User: What surface does this antibody Fv cover on proteasome assembly chaperone 3, from the Asgard group?

Target: MDAKNINDFDVETKTGSLRVRVMYLENGLIILLSDSSEFRLGNTAVSIPEGRGRNEPASTTLFSKAMDSTLARTLAERISSWTEKSCILVVSVKDFDRASTMGVMRALKQHLQQE

Starting Fv: VH: EVQLVESGGGLIQPGGSLRLSCAASGLSISNKRMSWVRQAPGKGLEWVSVIGKAGRTYYADSVKGRFTISRDNSKNTLYLQMNSLRAEDTAVYYCARYVYNSDSWGQGTLVTVSS VL: DIQMTQSPSSLSASVGDRVTITCQASQDVIIFVNWYQQKPGKAPKLLIYDSDRLQTGVPSRFSGSGSGTDFTFTISSLQPEDIATYYCQQEAKYPKTFGQGTRLEIK

Backbone model:
């Protein structure tokens, strides 16, 4: 049962396979990352693209004071910049590090910039 | 095969205006990221402007307020309206597209701003 | 604006030599650095994107590496047709600035 606005794929990293779900909304994206067979709630970032009066994307998190949120915010901001859409990114990946983040960035950039 | 062909360059006095065109074939430019990059004689590349997929525009500080990037989807053509031209705007102007980390460049059109 | 500083500005090397060009960003650009080759009178040609990804049709002697602020472009065995000027460009933030270029010549 495939929804027309939901795309799933896997990203291979040095520490294993990550599952990615991209959900397209009329005015934005919801993207889920998981290191397991199930998608779960997790570290969540919300971002908007560059716009009037701002030369850079902007983001925030739903979890206060999480120092680990920097990588999720960075990824969400890149997604919003590439797509020119608002993004909700949910990361449920144990020990999500810079190497895994860069691997996901490459795969999402390729997927989201397909035409 | 993708082709980009610039036109509209020429000799103009300081303070004058020119409109550059970039006719595209082999792809539709609607909802694509399209850029102008310039190169002064004997100098390096300088990013000038981009129009995003949704039509948002961004400019280098050196041209902001004087140059306007636009496109006409019915003619599959990118434009750069250049007003209040200065001697330092003398350059070869390239149009380029950015899709999936691939590139297509025109061969450039020369703009010379001289008394 | 993010400034991209290339080194060296010019160099000479012999056919078969390993050539290395570096690019330093004034801010973290993650992996989003491209490398271009430009021959006289021609438009630039993309060789490397996303720091280390080889563009389709580009010979394997070209490579790139780096993340953050420090990036390296390498030609493993210089060929005569590699005479050109090479540019890095960051694609992380607007404006998408270029380095000043490195002119490569054969000894």

Expert: The light chain covers a helical face, including the target's R78, M102, M105, R106 and K109, while the heavy chain meets loops around E50, E84 and E115. Numbering is sequential along each chain. All structures and binding effects here are a model's predictions, not measurements. Each round is compared with the baseline, the best design so far.

User: Heavy-chain R56 grazes the target's E50, G51 and R52. Is R56→L likely to gain or lose affinity?

Expert: Likely neither, so the baseline stays. Leucine still brushes E50 and G51, suggesting that the charge adds little here.

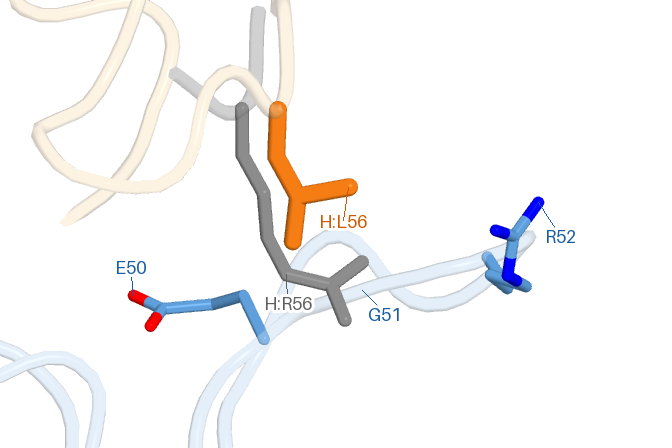
Heavy-chain R56→L near E50, G51 and R52, with the old side chain gray, the new one orange and target residues blue. Throughout, dashed lines are the polar contacts of just the one model drawn; the text counts only contacts that most of the models share.

User: Light-chain D50 forms a salt bridge with the target's K109 and a backbone hydrogen bond with R106. Is D50→Y likely to make the binder stickier?

Expert: No, likely far less sticky, and the swap is dropped. The model cannot place this variant reliably. Presumably a bulky, neutral ring is a poor substitute for a small acid beside two positive residues.

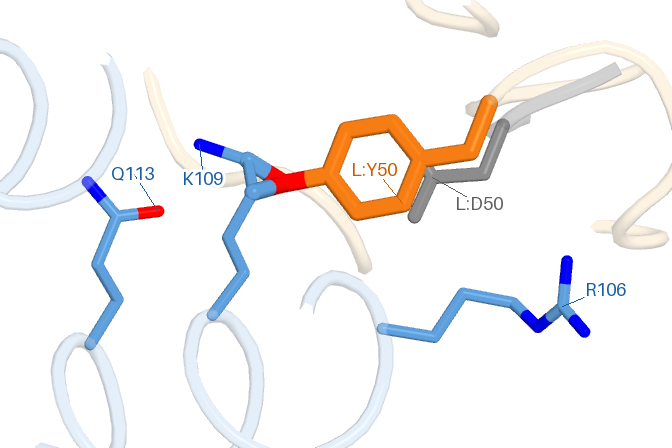
Light-chain D50→Y with target R106, K109 and Q113.

User: Heavy-chain G52 skims the target's E84, and Y100 skims Q110 and Q113. Does G52→A/Y100→D tend to improve or spoil binding?

Expert: It tends to spoil predicted binding, so neither is kept. Alanine packs against E84 and aspartate pairs with K109. These added contacts do not explain the loss, and either swap could be responsible.

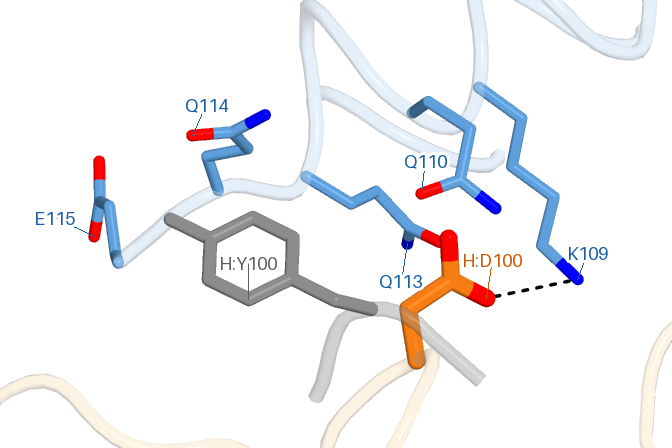
Heavy-chain Y100→D with target K109, Q110 and Q113.

User: Heavy-chain Y58 rests on the target's E50, and light-chain I30 on R78 and M105. What happens to binding with Y58→F/I30→L?

Expert: It likely goes up, and this becomes the baseline. Phenylalanine keeps the E50 contact, while leucine adds T74 and M102. Leucine's branching may fit this methionine-rich patch better, though the credit belongs to the pair.

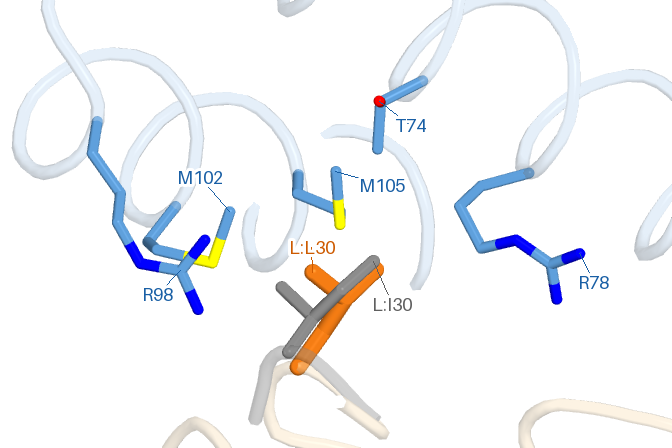
Light-chain I30→L with target T74, R78, M102 and M105.

User: Heavy-chain K53 lies against the target's E84 and shares a backbone hydrogen bond with it. Light-chain L30 touches T74, R78, M102 and M105. Does K53→V/L30→F weaken or strengthen binding?

Expert: It is predicted to weaken it, so both are discarded. Valine keeps the hydrogen bond without the packing. Phenylalanine reaches R98 but leaves R78 and M102, perhaps because a rigid ring cannot settle where leucine does.

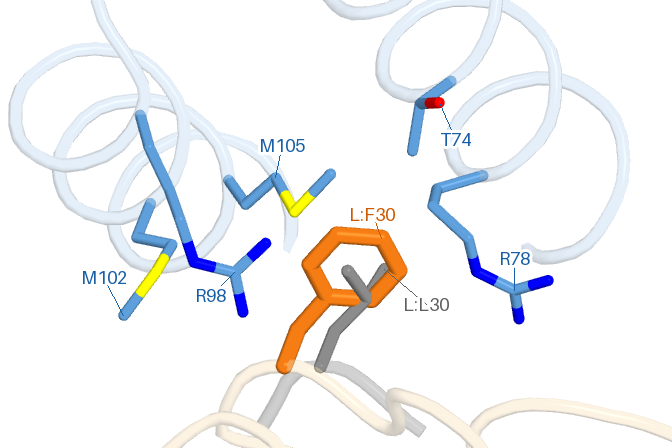
Light-chain L30→F with target T74, R78, R98, M102 and M105.

User: Heavy-chain A54 and light-chain A92 make backbone hydrogen bonds to the target's E84 and R78, respectively, and light-chain I31 touches R106. Assess the likely affinity of A54→T/I31→F/A92→K.

Expert: Likely a gain, and all three enter the baseline. Both backbone bonds survive, threonine adds a hydrogen bond to E84, and phenylalanine spreads over M102, M105 and R106. A hydroxyl suits a carboxylate and aromatic rings pack well on methionine, but the individual contributions are unknown.

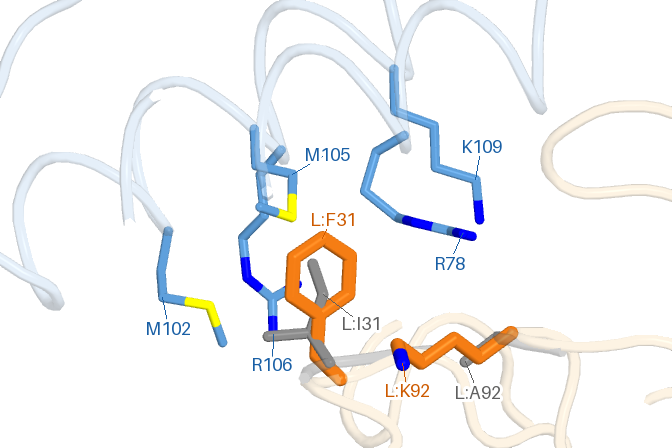
Light-chain I31→F/A92→K with target R78, M102, M105 and R106.

User: Heavy-chain R33 bonds to the target's S81 backbone and pairs with E84, heavy-chain R97 pairs with E115, and light-chain S51 grazes R106. Is R33→H/R97→W/S51→V likely to be stickier?

Expert: No, likely much less sticky, and the baseline stands. Histidine still hydrogen-bonds to E84, but tryptophan and valine make no lasting target contact. Losing two salt bridges to acidic loop residues is a plausible cause.

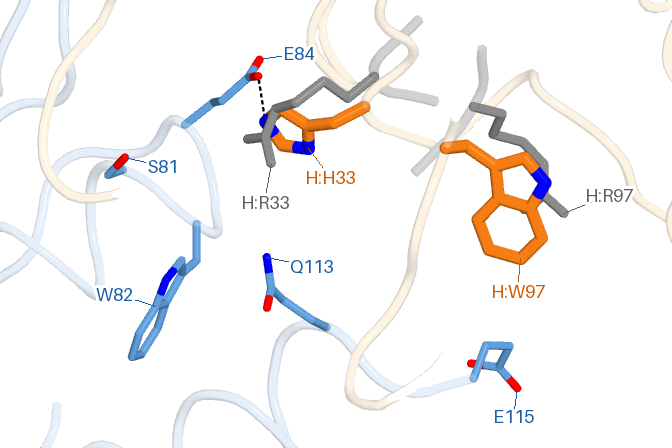
Heavy-chain R33→H/R97→W with target S81, E84 and E115.

User: Heavy-chain R56 now touches the target's P49 and bonds to the E84 backbone. Does R56→N improve or spoil binding?

Expert: It seems to do neither in the model, so arginine remains. Asparagine bonds to the E50 backbone instead. Together with the leucine result, this suggests a tolerant position.

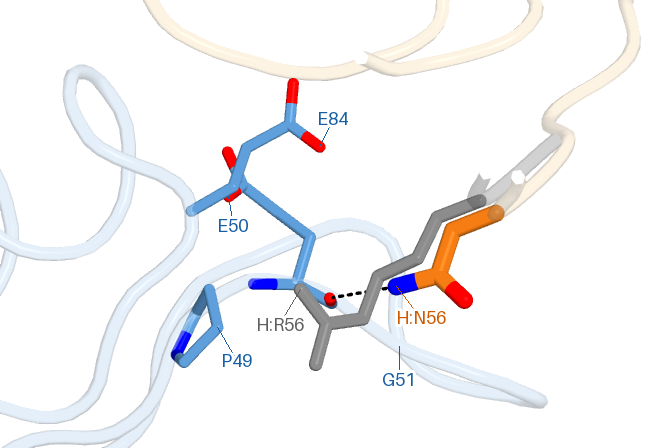
Heavy-chain R56→N with target P49, E50 and E84.

User: Heavy-chain R33 engages the target's S81 and E84, heavy-chain F58 covers E50 and G51, and light-chain L30 covers R78, M102 and M105. What happens with R33→K/F58→L/L30→A?

Expert: Binding likely goes down, and none is retained. Lysine keeps the S81 bond without the E84 salt bridge, leucine trades G51 for N55, and alanine reaches only M102. Lost charge pairing and thinner packing could both matter.

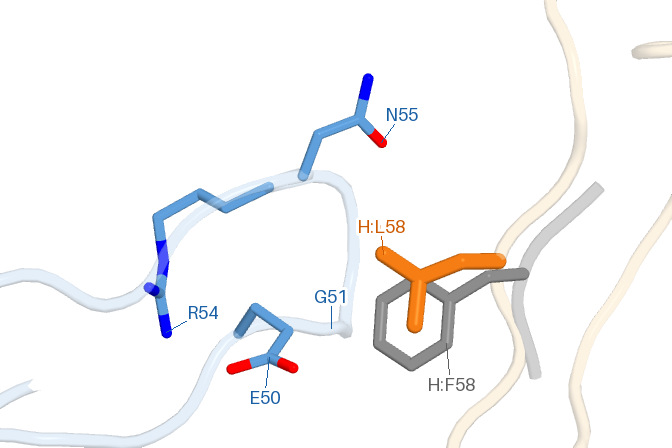
Heavy-chain F58→L with target E50, G51 and N55.

User: Heavy-chain K53 contacts the target's E84 and the W82 backbone, and light-chain K92 has its backbone bond to R78. Does K53→V/K92→F weaken or strengthen binding?

Expert: Neither; predicted binding is steady, and both lysines stay. Valine loses W82, phenylalanine adds packing on R78, and both backbone bonds to E84 and R78 persist, as such bonds need no particular side chain. This hints that light-chain L30→F caused the earlier loss alongside K53→V.

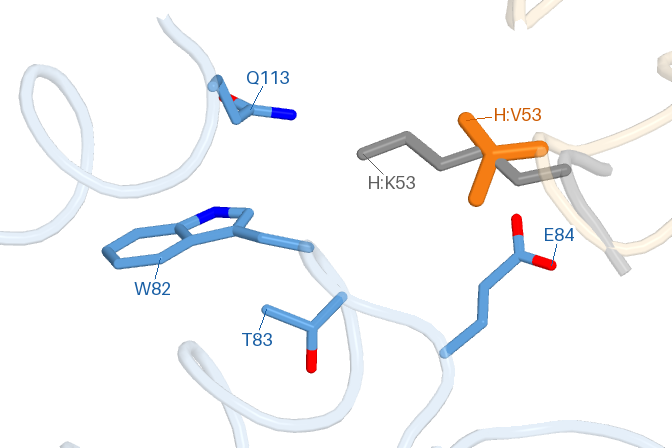
Heavy-chain K53→V with target W82, T83 and E84.

User: Light-chain D28 and K93 form salt bridges with the target's R98 and E56, respectively, while light-chain F31 covers M102, M105 and R106. Assess D28→W/F31→M/K93→N.

Expert: It is likely to lose affinity and is set aside. Methionine keeps the ring's partners, tryptophan lies against R98, and asparagine hydrogen-bonds to E56. Both salt bridges vanish, which may outweigh the neutral contacts replacing them.

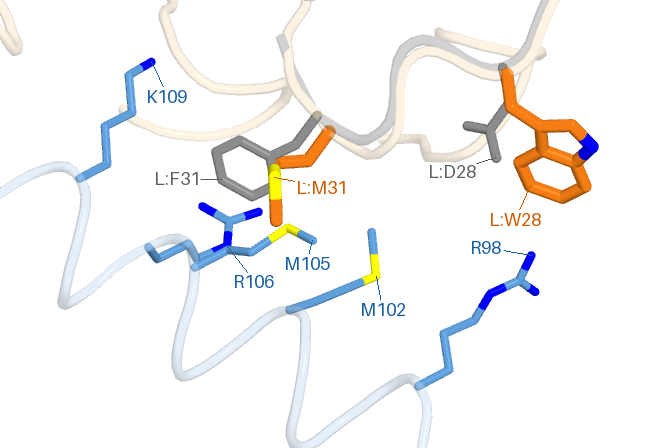
Light-chain F31→M/D28→W with target R98, M102, M105 and R106.

User: Light-chain S51 only brushes the target's R106. Is S51→F likely to make the binder stickier?

Expert: No, likely less sticky, so serine stays. Phenylalanine also just brushes R106, leaving the loss unexplained by contacts. Its bulk might disturb the loop carrying light-chain D50 and D52.

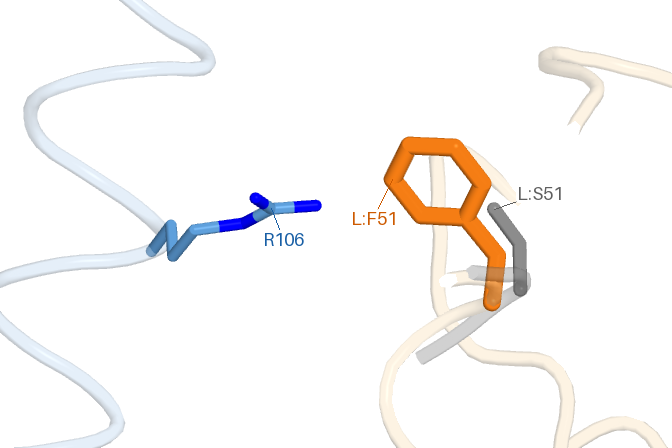
Light-chain S51→F beside target R106.

User: Light-chain F32 packs against the target's R78, W82, M105 and K109. Does F32→L improve or spoil binding?

Expert: It tends to improve predicted binding and joins the baseline. Leucine itself touches only K109, but light-chain L30 regains T74 and light-chain S51 forms a hydrogen bond to R106. The smaller side chain may let its neighbors settle closer.

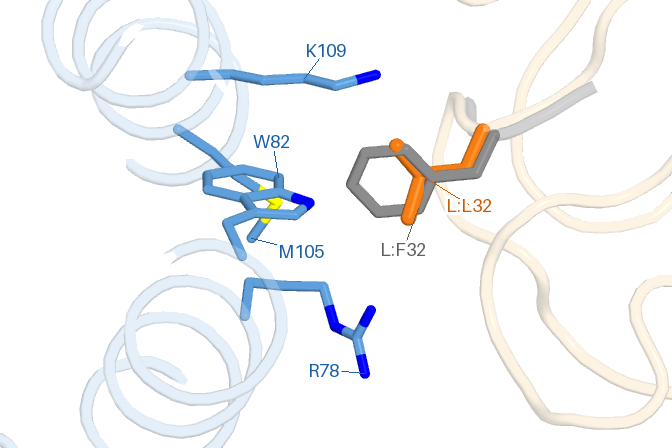
Light-chain F32→L with target R78, W82, M105 and K109.

User: Heavy-chain G52 skims the target's E84, heavy-chain F58 covers E50 and G51, and light-chain F31 covers M102, M105 and R106. What happens with G52→S/F58→W/F31→E?

Expert: Binding likely goes down, leaving the baseline unchanged. Serine bonds to E84 and tryptophan to the R54 backbone, but glutamate retains only M102, and light-chain D28 loses its R98 salt bridge. A charge on the methionine patch is one suspect. Another is replacing G52, a feature of an earlier loss too.

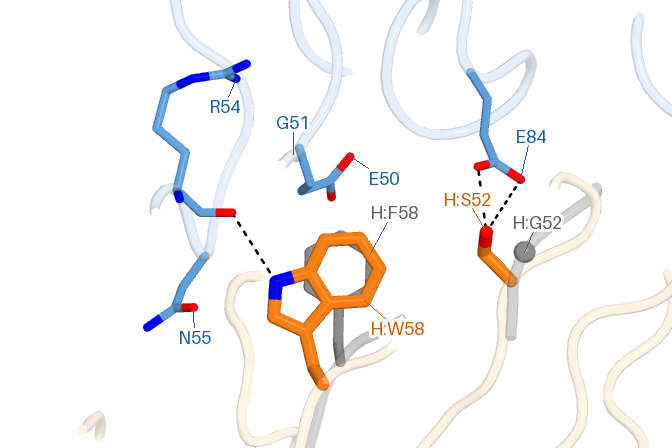
Heavy-chain F58→W/G52→S with target E50, G51, R54 and E84.

User: Heavy-chain K53 contacts the target's W82 and E84, and heavy-chain Y98 grazes K109. Does K53→F/Y98→I weaken or strengthen binding?

Expert: Neither, by prediction, and the pair is not adopted. Phenylalanine packs on T83 and E84 and preserves the backbone bond, while isoleucine makes no stable target contact. Position 53 again appears to work mainly through its backbone.

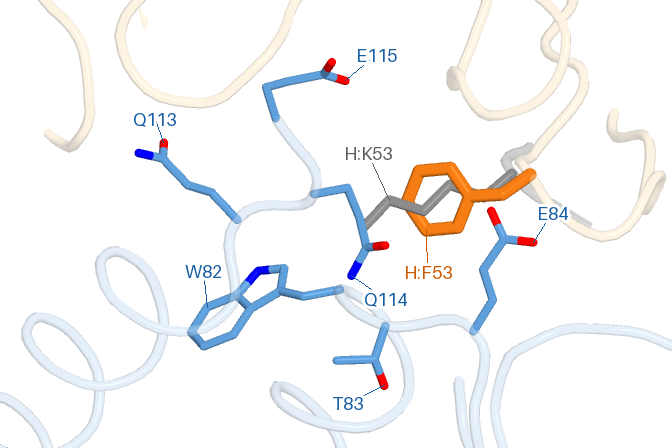
Heavy-chain K53→F with target W82, T83 and E84.

User: Heavy-chain V99 rests on the target's E115. Assess V99→L.

Expert: Affinity probably holds, and valine stays. Leucine only skims E115, so close packing on this terminal residue seems to matter little.

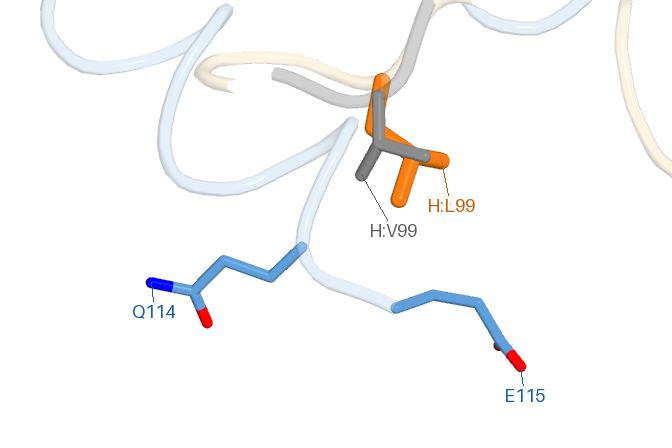
Heavy-chain V99→L with target Q114 and E115.

User: Which design is best overall, and what does this target want?

Expert: The best carries heavy-chain A54→T/Y58→F and light-chain I30→L/I31→F/F32→L/A92→K. It is predicted to bind far better than the start, with a confidently modelled interface.

Final Fv: VH: EVQLVESGGGLIQPGGSLRLSCAASGLSISNKRMSWVRQAPGKGLEWVSVIGKTGRTFYADSVKGRFTISRDNSKNTLYLQMNSLRAEDTAVYYCARYVYNSDSWGQGTLVTVSS VL: DIQMTQSPSSLSASVGDRVTITCQASQDVLFLVNWYQQKPGKAPKLLIYDSDRLQTGVPSRFSGSGSGTDFTFTISSLQPEDIATYYCQQEKKYPKTFGQGTRLEIK

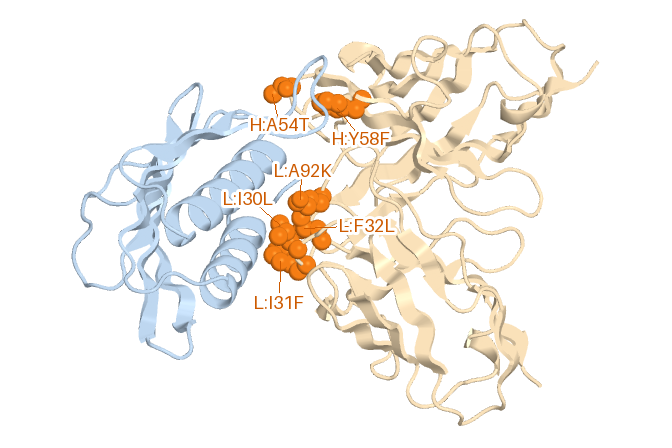
The final complex, with the target pale blue, the binder pale orange and side chains that differ from the start as orange spheres.

The predictions favor well-fitted hydrophobic side chains on the helical face: light-chain L30 and F31 over the target's M102 and M105, and leucine rather than phenylalanine at light-chain 32. Around these they favor complementary charges, with light-chain D50, D52, D28 and K93 facing the target's K109, R106, R98 and E56, respectively. Of these, only D50 is tested alone.

On the loops, the favored design places the hydroxyl of heavy-chain T54 at the target's E84 and the ring of heavy-chain F58 over E50 and G51. Heavy-chain 53, 56 and 99 and light-chain 92 appear tolerant.

The predictions argue most directly against bulky rings at light-chain 50 and 51. More tentatively, since the swaps come in groups, they disfavor replacing heavy-chain R33, G52 or R97, putting alanine or phenylalanine at light-chain 30, and setting a charge against the target's methionines.